The site on this zinc-ribbon 15 domain-containing protein from Candidatus Pacearchaeota poses a mixed chemical problem. A helix and nearby loops are crowded with carboxylates, which are costly to take out of water, while the adjoining strands present backbone groups and nonpolar side chains. The binder, a 123-residue nanobody, has to meet both kinds of surface at once.

Target sequence: MFFIFGWGHRNIKNFGQTLVQKCHVCSHISHFSLVRTRDWFTLFFIPIFPYETKYYLECPVCRNAFELEDEGNIEKLKEIAELIEKFDNKEVTKKELNKQYKILVKGLEKEEKREDEGDD

Starting nanobody: QVQLVESGGGLAQAGGSLRLSCAASGRISSKRLMAWFRQPPGKEREFVAAGSRSGSSTYYADSVKGRFTISRDNAKNTVYLQMNSLKPEDTAVYYCAAGPAYLFGWDEDKYYWGQGTQVTVSS

Predicted starting complex, target first:
């Protein structure tokens, strides 16, 4: 009996649009996408167990992607992506989108400043 | 009060090497994204390299990929840029920057910036 196993099988999930920012590489202002990759151990080419999960922010124009490591930031970005999807599906108004987006972005900024203070 | 101080700039010949250092003083979270930018003469500031918080992931502009290496020493709160195979077009003022971990875009208000160090590469 031959066992066929491997690693490096990659599953990719795009959570959708998040922060509006100007890309360092292409200089376009756009909604960066939150993307998750999962690398799997496989047996007979079937994904059995994920051994690595990474999150990225990706520019939709030039496709450069930058790794995110902070779990708090990742969760806030998921909330932003969900909010924008609700707007696209007409589940929230433009006014509510703008209001909630500002709140979520301020939350990200607050956490980053708090961590600066905490390192001392 | 947070300060980033670049060092290691200077004059190099084409094909040569330089190593830039950026020491952070004051209260900068080790979780921040550390990056190098450069401003060539008469041009806008452009991205060169960045390292993730852990140092396990690195990002390079296409023009320097394979020639430049970013690294960091978290114990010294210092980031480095090893520049090999230098070309005259690498001539620029090089800036160290520390940005939010969640933001990899242009927003000068959210970055801490050094004052820059001149790198000049002659033919």
């Amino acid at each position: 009996m031959f066992f066929i196993f491997g690693w490096g099988h990659r599953n990719i999930k795009n959570f959708g649009q998040t922060l509006v920012q100007k890309c360092h590489v292409c200089s376009h202002i756009s909604h960066f996408s939150l993307v998750r990759t999962r690398d799997w151990f496989t047996l007979f080419f079937i994904p059995i167990f994920p051994y690595e999960t990474k999150y990225y922010l990706e520019c939709p124009v030039c496709r450069n992607a930058f790794e995110l490591e902070d779990e708090g930031n990742i969760e806030k970005l998921k909330e932003i992506a969900e909010l924008i999807e609700k707007f696209d599906n007409k589940e929230v108004t433009k006014k509510e989108l703008n209001k909630q987006y500002k709140i979520l972005v301020k939350g990200l900024e607050k956490e980053e400043k708090r961590e600066d203070e905490g390192d001392d | 009060q947070v300060q980033l101080v670049e060092s290691g700039g200077g004059l190099a010949q084409a094909g040569g090497s330089l190593r830039l250092s950026c020491a952070a003083s004051g209260r900068i979270s080790s979780k921040r994204l550390m990056a190098w930018f450069r401003q060539p003469p008469g041009k806008e500031r452009e991205f060169v390299a960045a390292g993730s918080r852990s140092g396990s992931s690195t990002y390079y502009a296409d023009s320097v990929k394979g020639r430049f290496t970013i690294s960091r020493d978290n114990a010294k709160n210092t980031v480095y840029l090893q520049m090999n195979s230098l070309k005259p077009e690498d001539t620029a003022v090089y800036y160290c920057a520390a940005g939010p971990a969640y933001l990899f875009g242009w927003d000068e208000d959210k970055y801490y910036w050094g004052q820059g160090t001149q790198v000049t590469v002659s033919s």

Every structure and outcome here is computed from models of the complex, and none is measured. Residues are numbered sequentially along each chain, without an antibody numbering scheme.

At the start, the binder's CDR1 faces the acidic stretch around target Glu115 and Asp116, and CDR2 meets target Glu67 and Glu69. CDR3 spans the site, from target Gln21 and His24 to the helix bearing Glu109 and Glu112. This design is the first lead.

## Round 1: positions 52 and 100

The variant with serine 52 to threonine and proline 100 to tyrosine is predicted to be a stronger binder than the current lead. In CDR2, Ser52 hydrogen-bonds to target Glu69, whereas Thr52 rests against Glu67 and Glu69. In CDR3, Pro100 touches only target Glu112; Tyr100 extends along the helix to Glu115 and Asp116 and hydrogen-bonds to the latter. A ring that covers the acidic side chains while offering a hydroxyl plausibly suits this surface, though the effects of the swaps cannot be separated. Both carry forward.

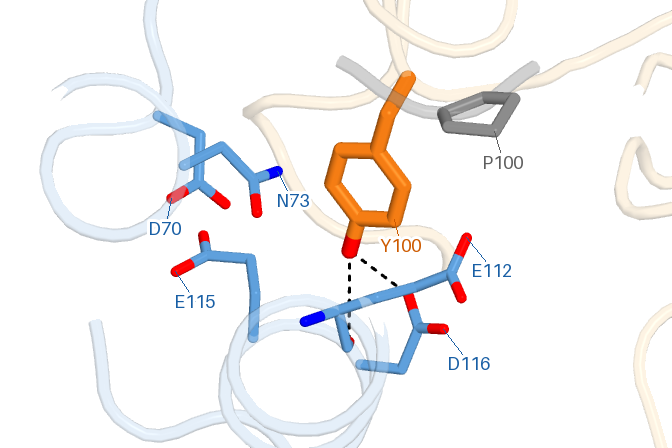
Proline 100 to tyrosine near target Glu112, Glu115 and Asp116, with the old side chain gray, the new one orange and target residues blue. Dashes in these pictures mark polar contacts in a single prediction; the text follows the consensus of the predictions, so the two can differ.

## Round 2: positions 106 and 110

In silico, tryptophan 106 to tyrosine with lysine 110 to arginine should raise affinity for the target. Both sit in CDR3. Trp106 lies against target Leu19 and Gln21, and the smaller Tyr106 keeps only Leu19. Lys110 forms a salt bridge with target Glu109, while Arg110 bridges to both Glu109 and Glu112. The broad guanidinium group seems well suited to acids one helical turn apart, but either swap could be responsible. Both join the lead.

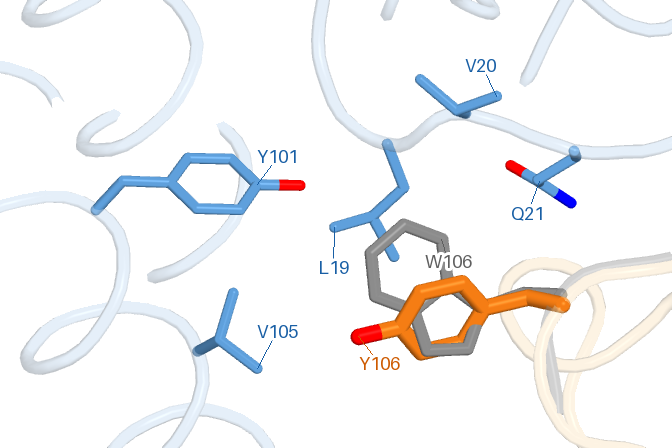
Tryptophan 106 to tyrosine, with target Leu19, Gln21 and Val105.

## Round 3: positions 27 and 29

The computed verdict on arginine 27 to valine with serine 29 to aspartate is sharply reduced binding. In CDR1, Arg27 hydrogen-bonds to the backbone of target Glu115 and Asp116 and pairs with Asp120; valine makes no lasting contact. Ser29 hydrogen-bonds to target Glu115, whereas Asp29 brings a negative charge close to that residue and Asp70. Lost anchoring and added repulsion probably both contribute. The lead stands.

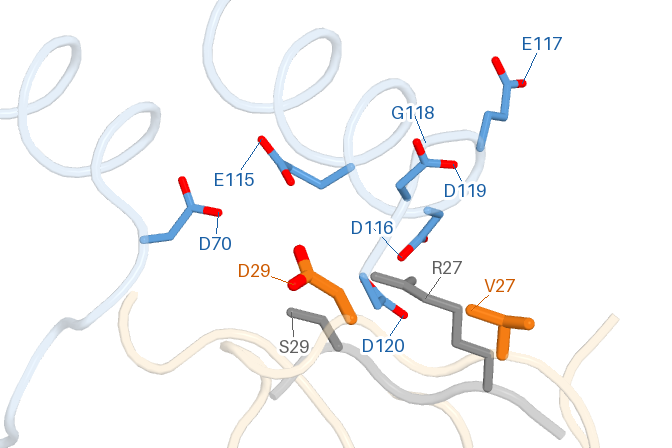
Arginine 27 to valine and serine 29 to aspartate, with target Asp70 and the stretch from Glu115 to Asp120.

## Round 4: position 99

The predicted consequence of glycine 99 to alanine is strengthened binding. Neither residue at this CDR3 position holds a contact with the target. Elsewhere, binder Tyr111 replaces binder Glu108 as a hydrogen-bond partner of target His24. Alanine restricts the backbone more than glycine and may steady the loop, but the contacts alone do not explain the gain. Ala99 is kept.

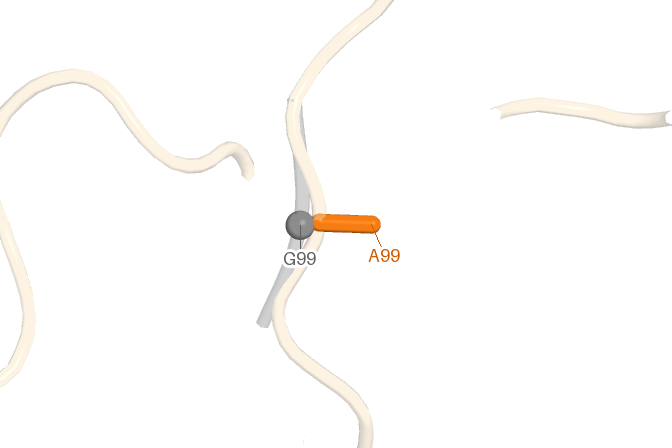
Glycine 99 to alanine, with no target residue near enough to be drawn.

## Round 5: positions 103 and 110

With leucine 103 to alanine and arginine 110 to glutamine in place, the binder is expected to underperform the current lead. In CDR3, Leu103 only grazes target Gln21 and Glu112, and alanine loses even that. Neutral Gln110 remains near target Glu109 and Glu112 but forfeits the salt bridges. The missing charge is the more obvious explanation, although Leu103 might also support the loop. Neither swap is kept.

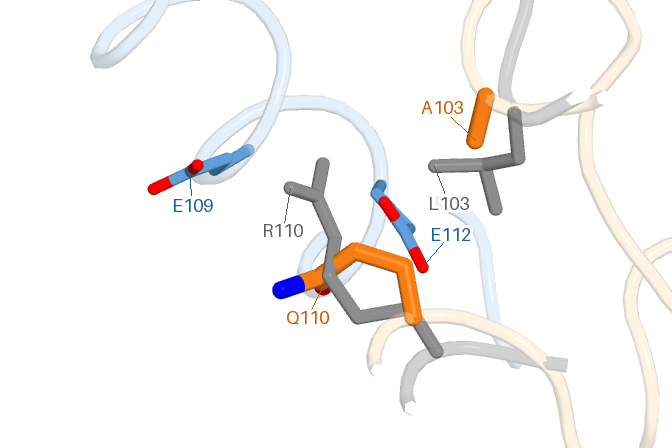
Arginine 110 to glutamine and leucine 103 to alanine, with target Glu109 and Glu112.

## Round 6: position 32

Arginine 32 to asparagine gives a worse predicted binder than the current lead. Arg32 in CDR1 forms a salt bridge with target Asp116, while the shorter, neutral asparagine finds no stable partner. Binder Arg27 also loses its hydrogen bonds to the target backbone, and new contacts from CDR3 apparently do not compensate. Because this swap stands alone, it ties the loss to position 32, probably through charge and reach. Arg32 stays.

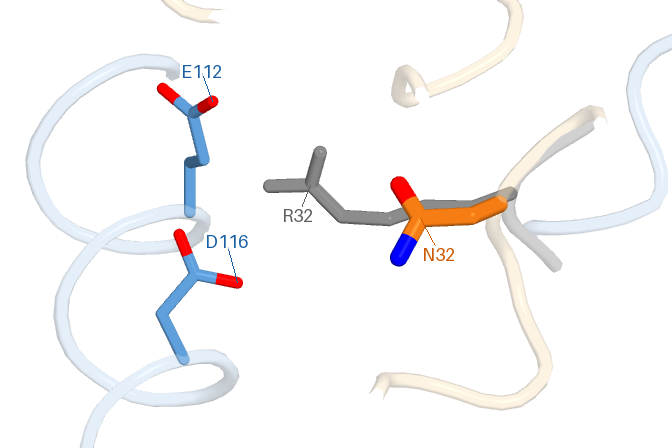
Arginine 32 to asparagine, with target Glu112 and Asp116.

## Round 7: positions 30 and 102

The variant with serine 30 to phenylalanine and tyrosine 102 to arginine is predicted to be a far weaker binder than the current lead. Its pose is too uncertain to read new contacts. In the lead, Ser30 of CDR1 only brushes target Glu69, but Tyr102 of CDR3 nestles against target Asn73, Leu108 and Glu112, hydrogen-bonding to Asn73 and Glu112. This partly nonpolar niche may suit a phenol better than a charge, though the bulky Phe30 could also interfere. The lead is unchanged.

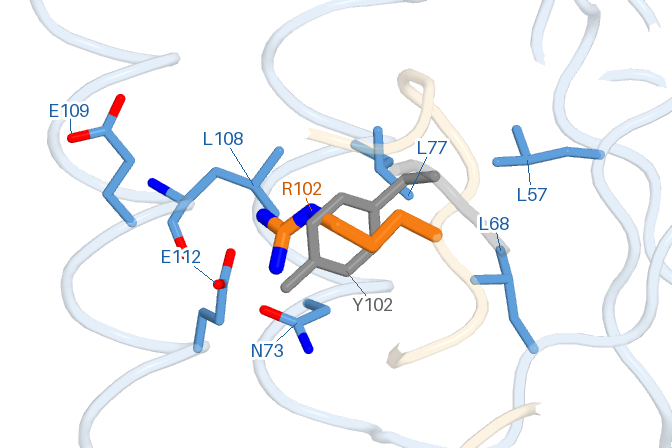
Tyrosine 102 to arginine, laid onto the earlier design's pose, with target Asn73, Leu108 and Glu112.

## Round 8: positions 104 and 110

In silico, phenylalanine 104 to serine with arginine 110 to glutamine should greatly lower affinity. No reliable placement of the binder emerges. In the lead, Phe104 lies against target His24 and Phe66, and its backbone hydrogen-bonds to Gln21. Serine cannot supply that aromatic surface, and Gln110 again removes a charge. Round 5 shares Gln110 and suffers less, which suggests that the ring matters, although the companion swaps differ. Both swaps are dropped.

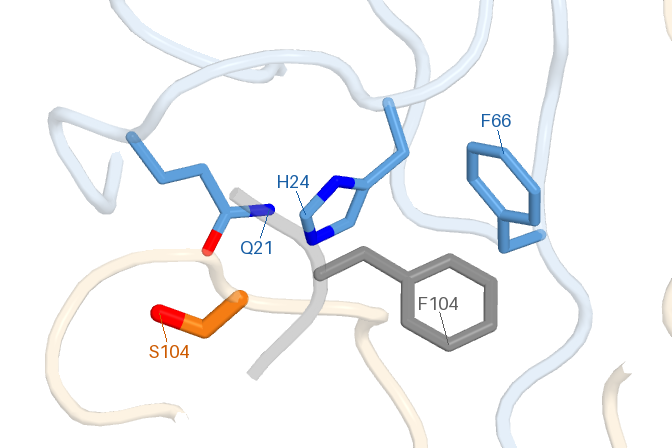
Phenylalanine 104 to serine, with target Gln21, His24 and Phe66.

## Round 9: positions 56 and 100

The modelled verdict on serine 56 to arginine with tyrosine 100 to arginine is much reduced binding. In CDR2, Ser56 hydrogen-bonds to target Glu67; Arg56 forms salt bridges with Glu67 and Glu69 but also approaches the positive target Lys54. Arg100 still touches target Glu112 and pairs with Glu115, yet lacks the tyrosine's contact and hydrogen bond with Asp116. The new salt bridges apparently fail to repay the poorer fit and nearby like charge. The lead stays.

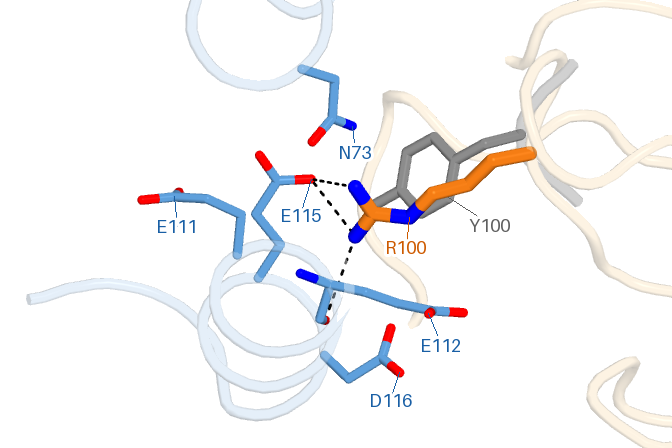
Tyrosine 100 to arginine, with target Glu112, Glu115 and Asp116.

## Round 10: positions 106 and 110

The predicted consequence of tyrosine 106 to tryptophan with arginine 110 to lysine is greatly weakened binding. This undoes round 2, now with Ala99 present. Trp106 adds target Val105 to the Leu19 contact, but Lys110 keeps only the salt bridge to target Glu109, losing Glu112. Binder Ala101 also loses its backbone hydrogen bond to target Gln21, and binder Tyr102 no longer leans on target Glu112. The result supports Tyr106 and Arg110 as a pair, and both remain.

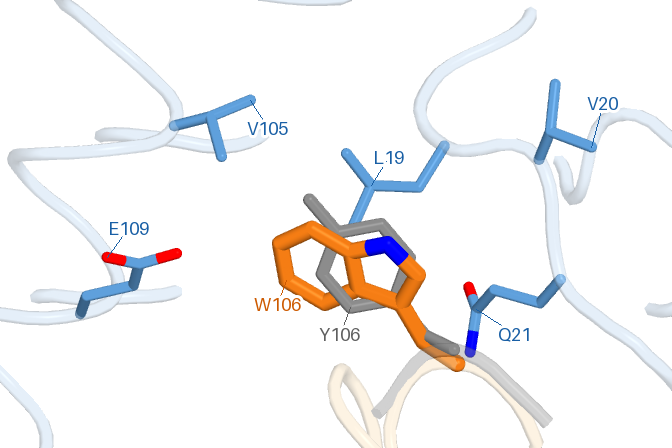
Tyrosine 106 to tryptophan, with target Leu19, Gln21 and Val105.

## Round 11: positions 100 and 106

With tyrosine 100 to arginine and tyrosine 106 to tryptophan, the binder is expected to fall far short of the current lead. The model cannot settle on a pose. The swaps replace the ring lying along target Glu112, Glu115 and Asp116 and enlarge the one against target Leu19. Each also appears in an earlier setback, but never alone, so their shares are unresolved. Both tyrosines stay.

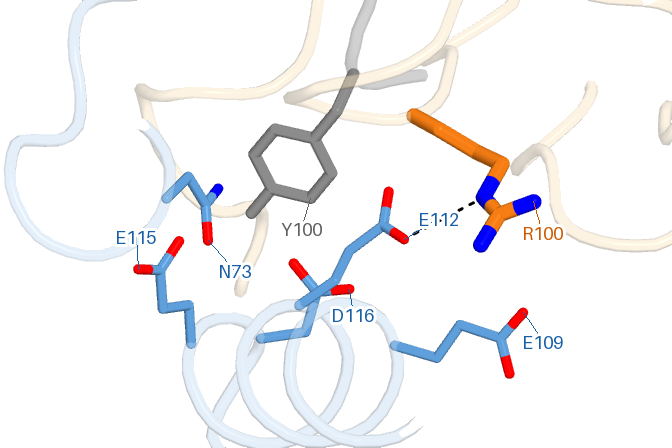
Tyrosine 100 to arginine, with target Glu112, Glu115 and Asp116.

## Round 12: positions 105 and 110

Glycine 105 to tyrosine with arginine 110 to glutamate gives a much worse predicted binder than the current lead. Its geometry on the target is unreliable. In the lead, Gly105 of CDR3 makes a backbone-to-backbone hydrogen bond with target Lys22, a close approach that a large ring might obstruct. Glu110 would put a negative charge where arginine pairs with target Glu109 and Glu112. Either could account for the loss, and neither is kept.

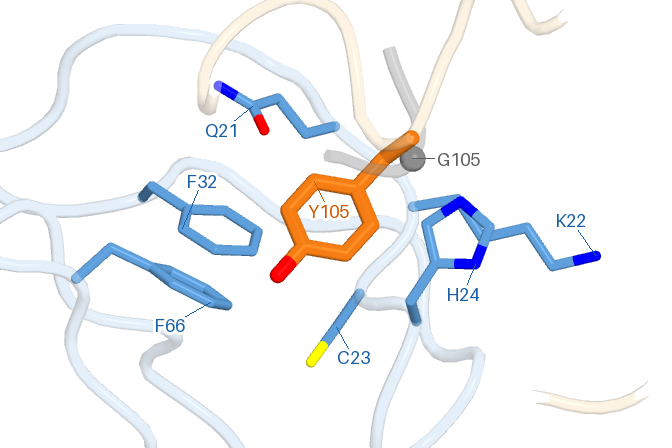
Glycine 105 to tyrosine, with target Gln21, Lys22 and His24.

## Round 13: positions 27 and 101

The variant with arginine 27 to lysine and alanine 101 to tryptophan is predicted to bind far more weakly than the current lead. No trustworthy complex results. In the lead, Ala101 of CDR3 sits against target Phe66 and Leu68 while its backbone bonds to Gln21, so an indole probably lacks room. Lys27 preserves the charge but may not reproduce arginine's hydrogen bonds to the backbone of target Glu115 and Asp116. The lead holds.

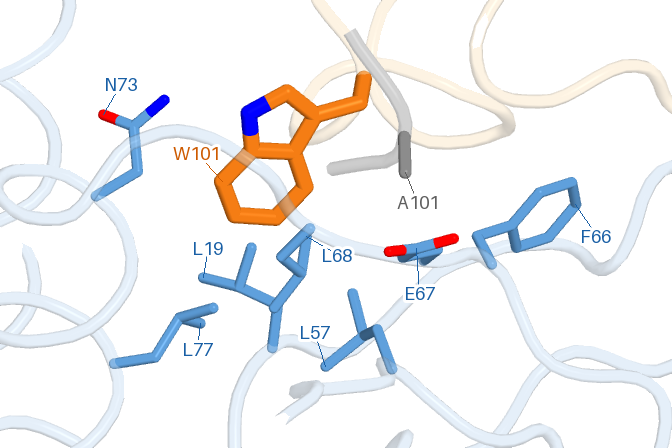
Alanine 101 to tryptophan, with target Leu19, Phe66 and Leu68.

## Round 14: positions 29 and 110

In silico, serine 29 to leucine with arginine 110 to threonine should lower affinity steeply. Leu29 cannot make the serine's hydrogen bond to target Glu115, and short, neutral Thr110 loses the salt bridges to target Glu109 and Glu112. Neither finds a lasting replacement. Binder Lys31 gains a salt bridge to target Asp119, but binder Arg27 loses its hold on the target backbone. Polar contacts seem to be weakened in both loops, and the swaps are discarded.

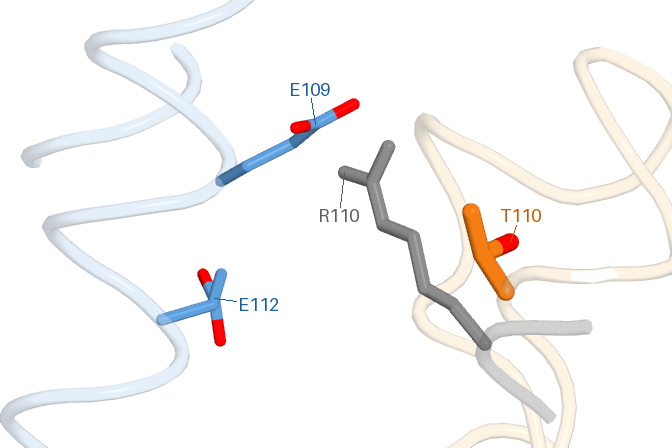
Arginine 110 to threonine, with target Glu109 and Glu112.

## Round 15: positions 56 and 104

The computed verdict on serine 56 to glutamate with phenylalanine 104 to alanine is severely reduced binding. The pose is too doubtful to interpret. Glu56 would set an acid beside target Glu67, where serine makes a hydrogen bond, and Ala104 removes the ring that meets target His24 and Phe66. This agrees with round 8, though neither round isolates position 104. The lead is retained.

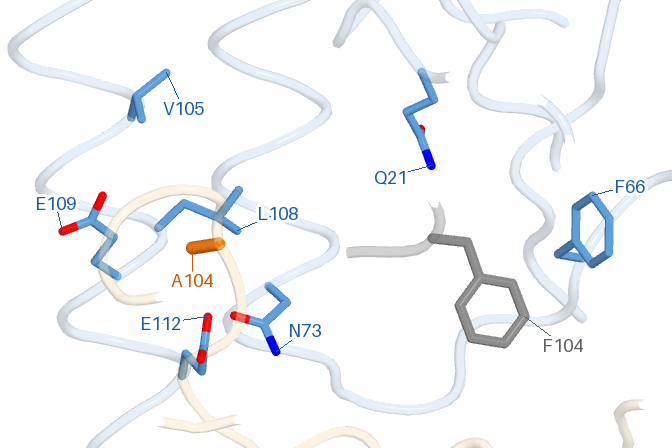
Phenylalanine 104 to alanine, laid onto the earlier design's pose, with target residues including Gln21 and Phe66.

## The resulting design

The best design is the lead from round 4, carrying Thr52, Ala99, Tyr100, Tyr106 and Arg110. It is predicted to bind far better than the starting nanobody, and its interface is modelled with confidence.

Final nanobody: QVQLVESGGGLAQAGGSLRLSCAASGRISSKRLMAWFRQPPGKEREFVAAGTRSGSSTYYADSVKGRFTISRDNAKNTVYLQMNSLKPEDTAVYYCAAAYAYLFGYDEDRYYWGQGTQVTVSS

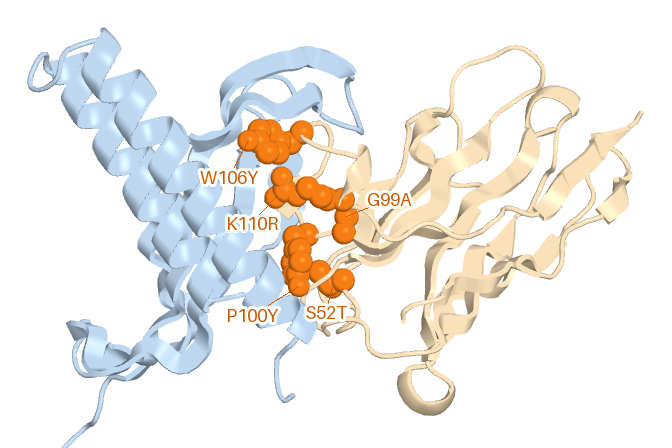
The whole final complex, with the target pale blue, the binder pale orange and side chains that differ from the start as orange spheres.

## What this target wants

Along the acidic helix, the predictions favor long cationic side chains in particular places: binder Arg32 at target Asp116, Arg110 between target Glu109 and Glu112, and Arg27 at the backbone of target Glu115 and Asp116. Binder Lys31 and Ser29 also engage target Glu115. Between the charges, the models favor tyrosines at binder positions 100 and 102, which combine broad contact with hydrogen bonding.

On the strand side, they favor a close-fitting CDR3, with small Ala101 and Gly105 bonding through their backbones to target Gln21 and Lys22, Phe104 against target His24 and Phe66, and Tyr106 against target Leu19. Alanine is preferred to glycine at binder position 99, despite making no direct contact. In CDR2, the hydroxyl-bearing Thr52, Ser56, Ser57 and Tyr59 gather around target Glu67.

The predictions argue against acids at binder positions 29, 56 and 110, bulk at 101 and 105, a small residue at 104, and removing the arginines. They also discourage adding arginine at 56, 100 or 102 simply because the target is acidic there. Only positions 32 and 99 are tested singly, so the other preferences are inferred from paired swaps and modelled contacts.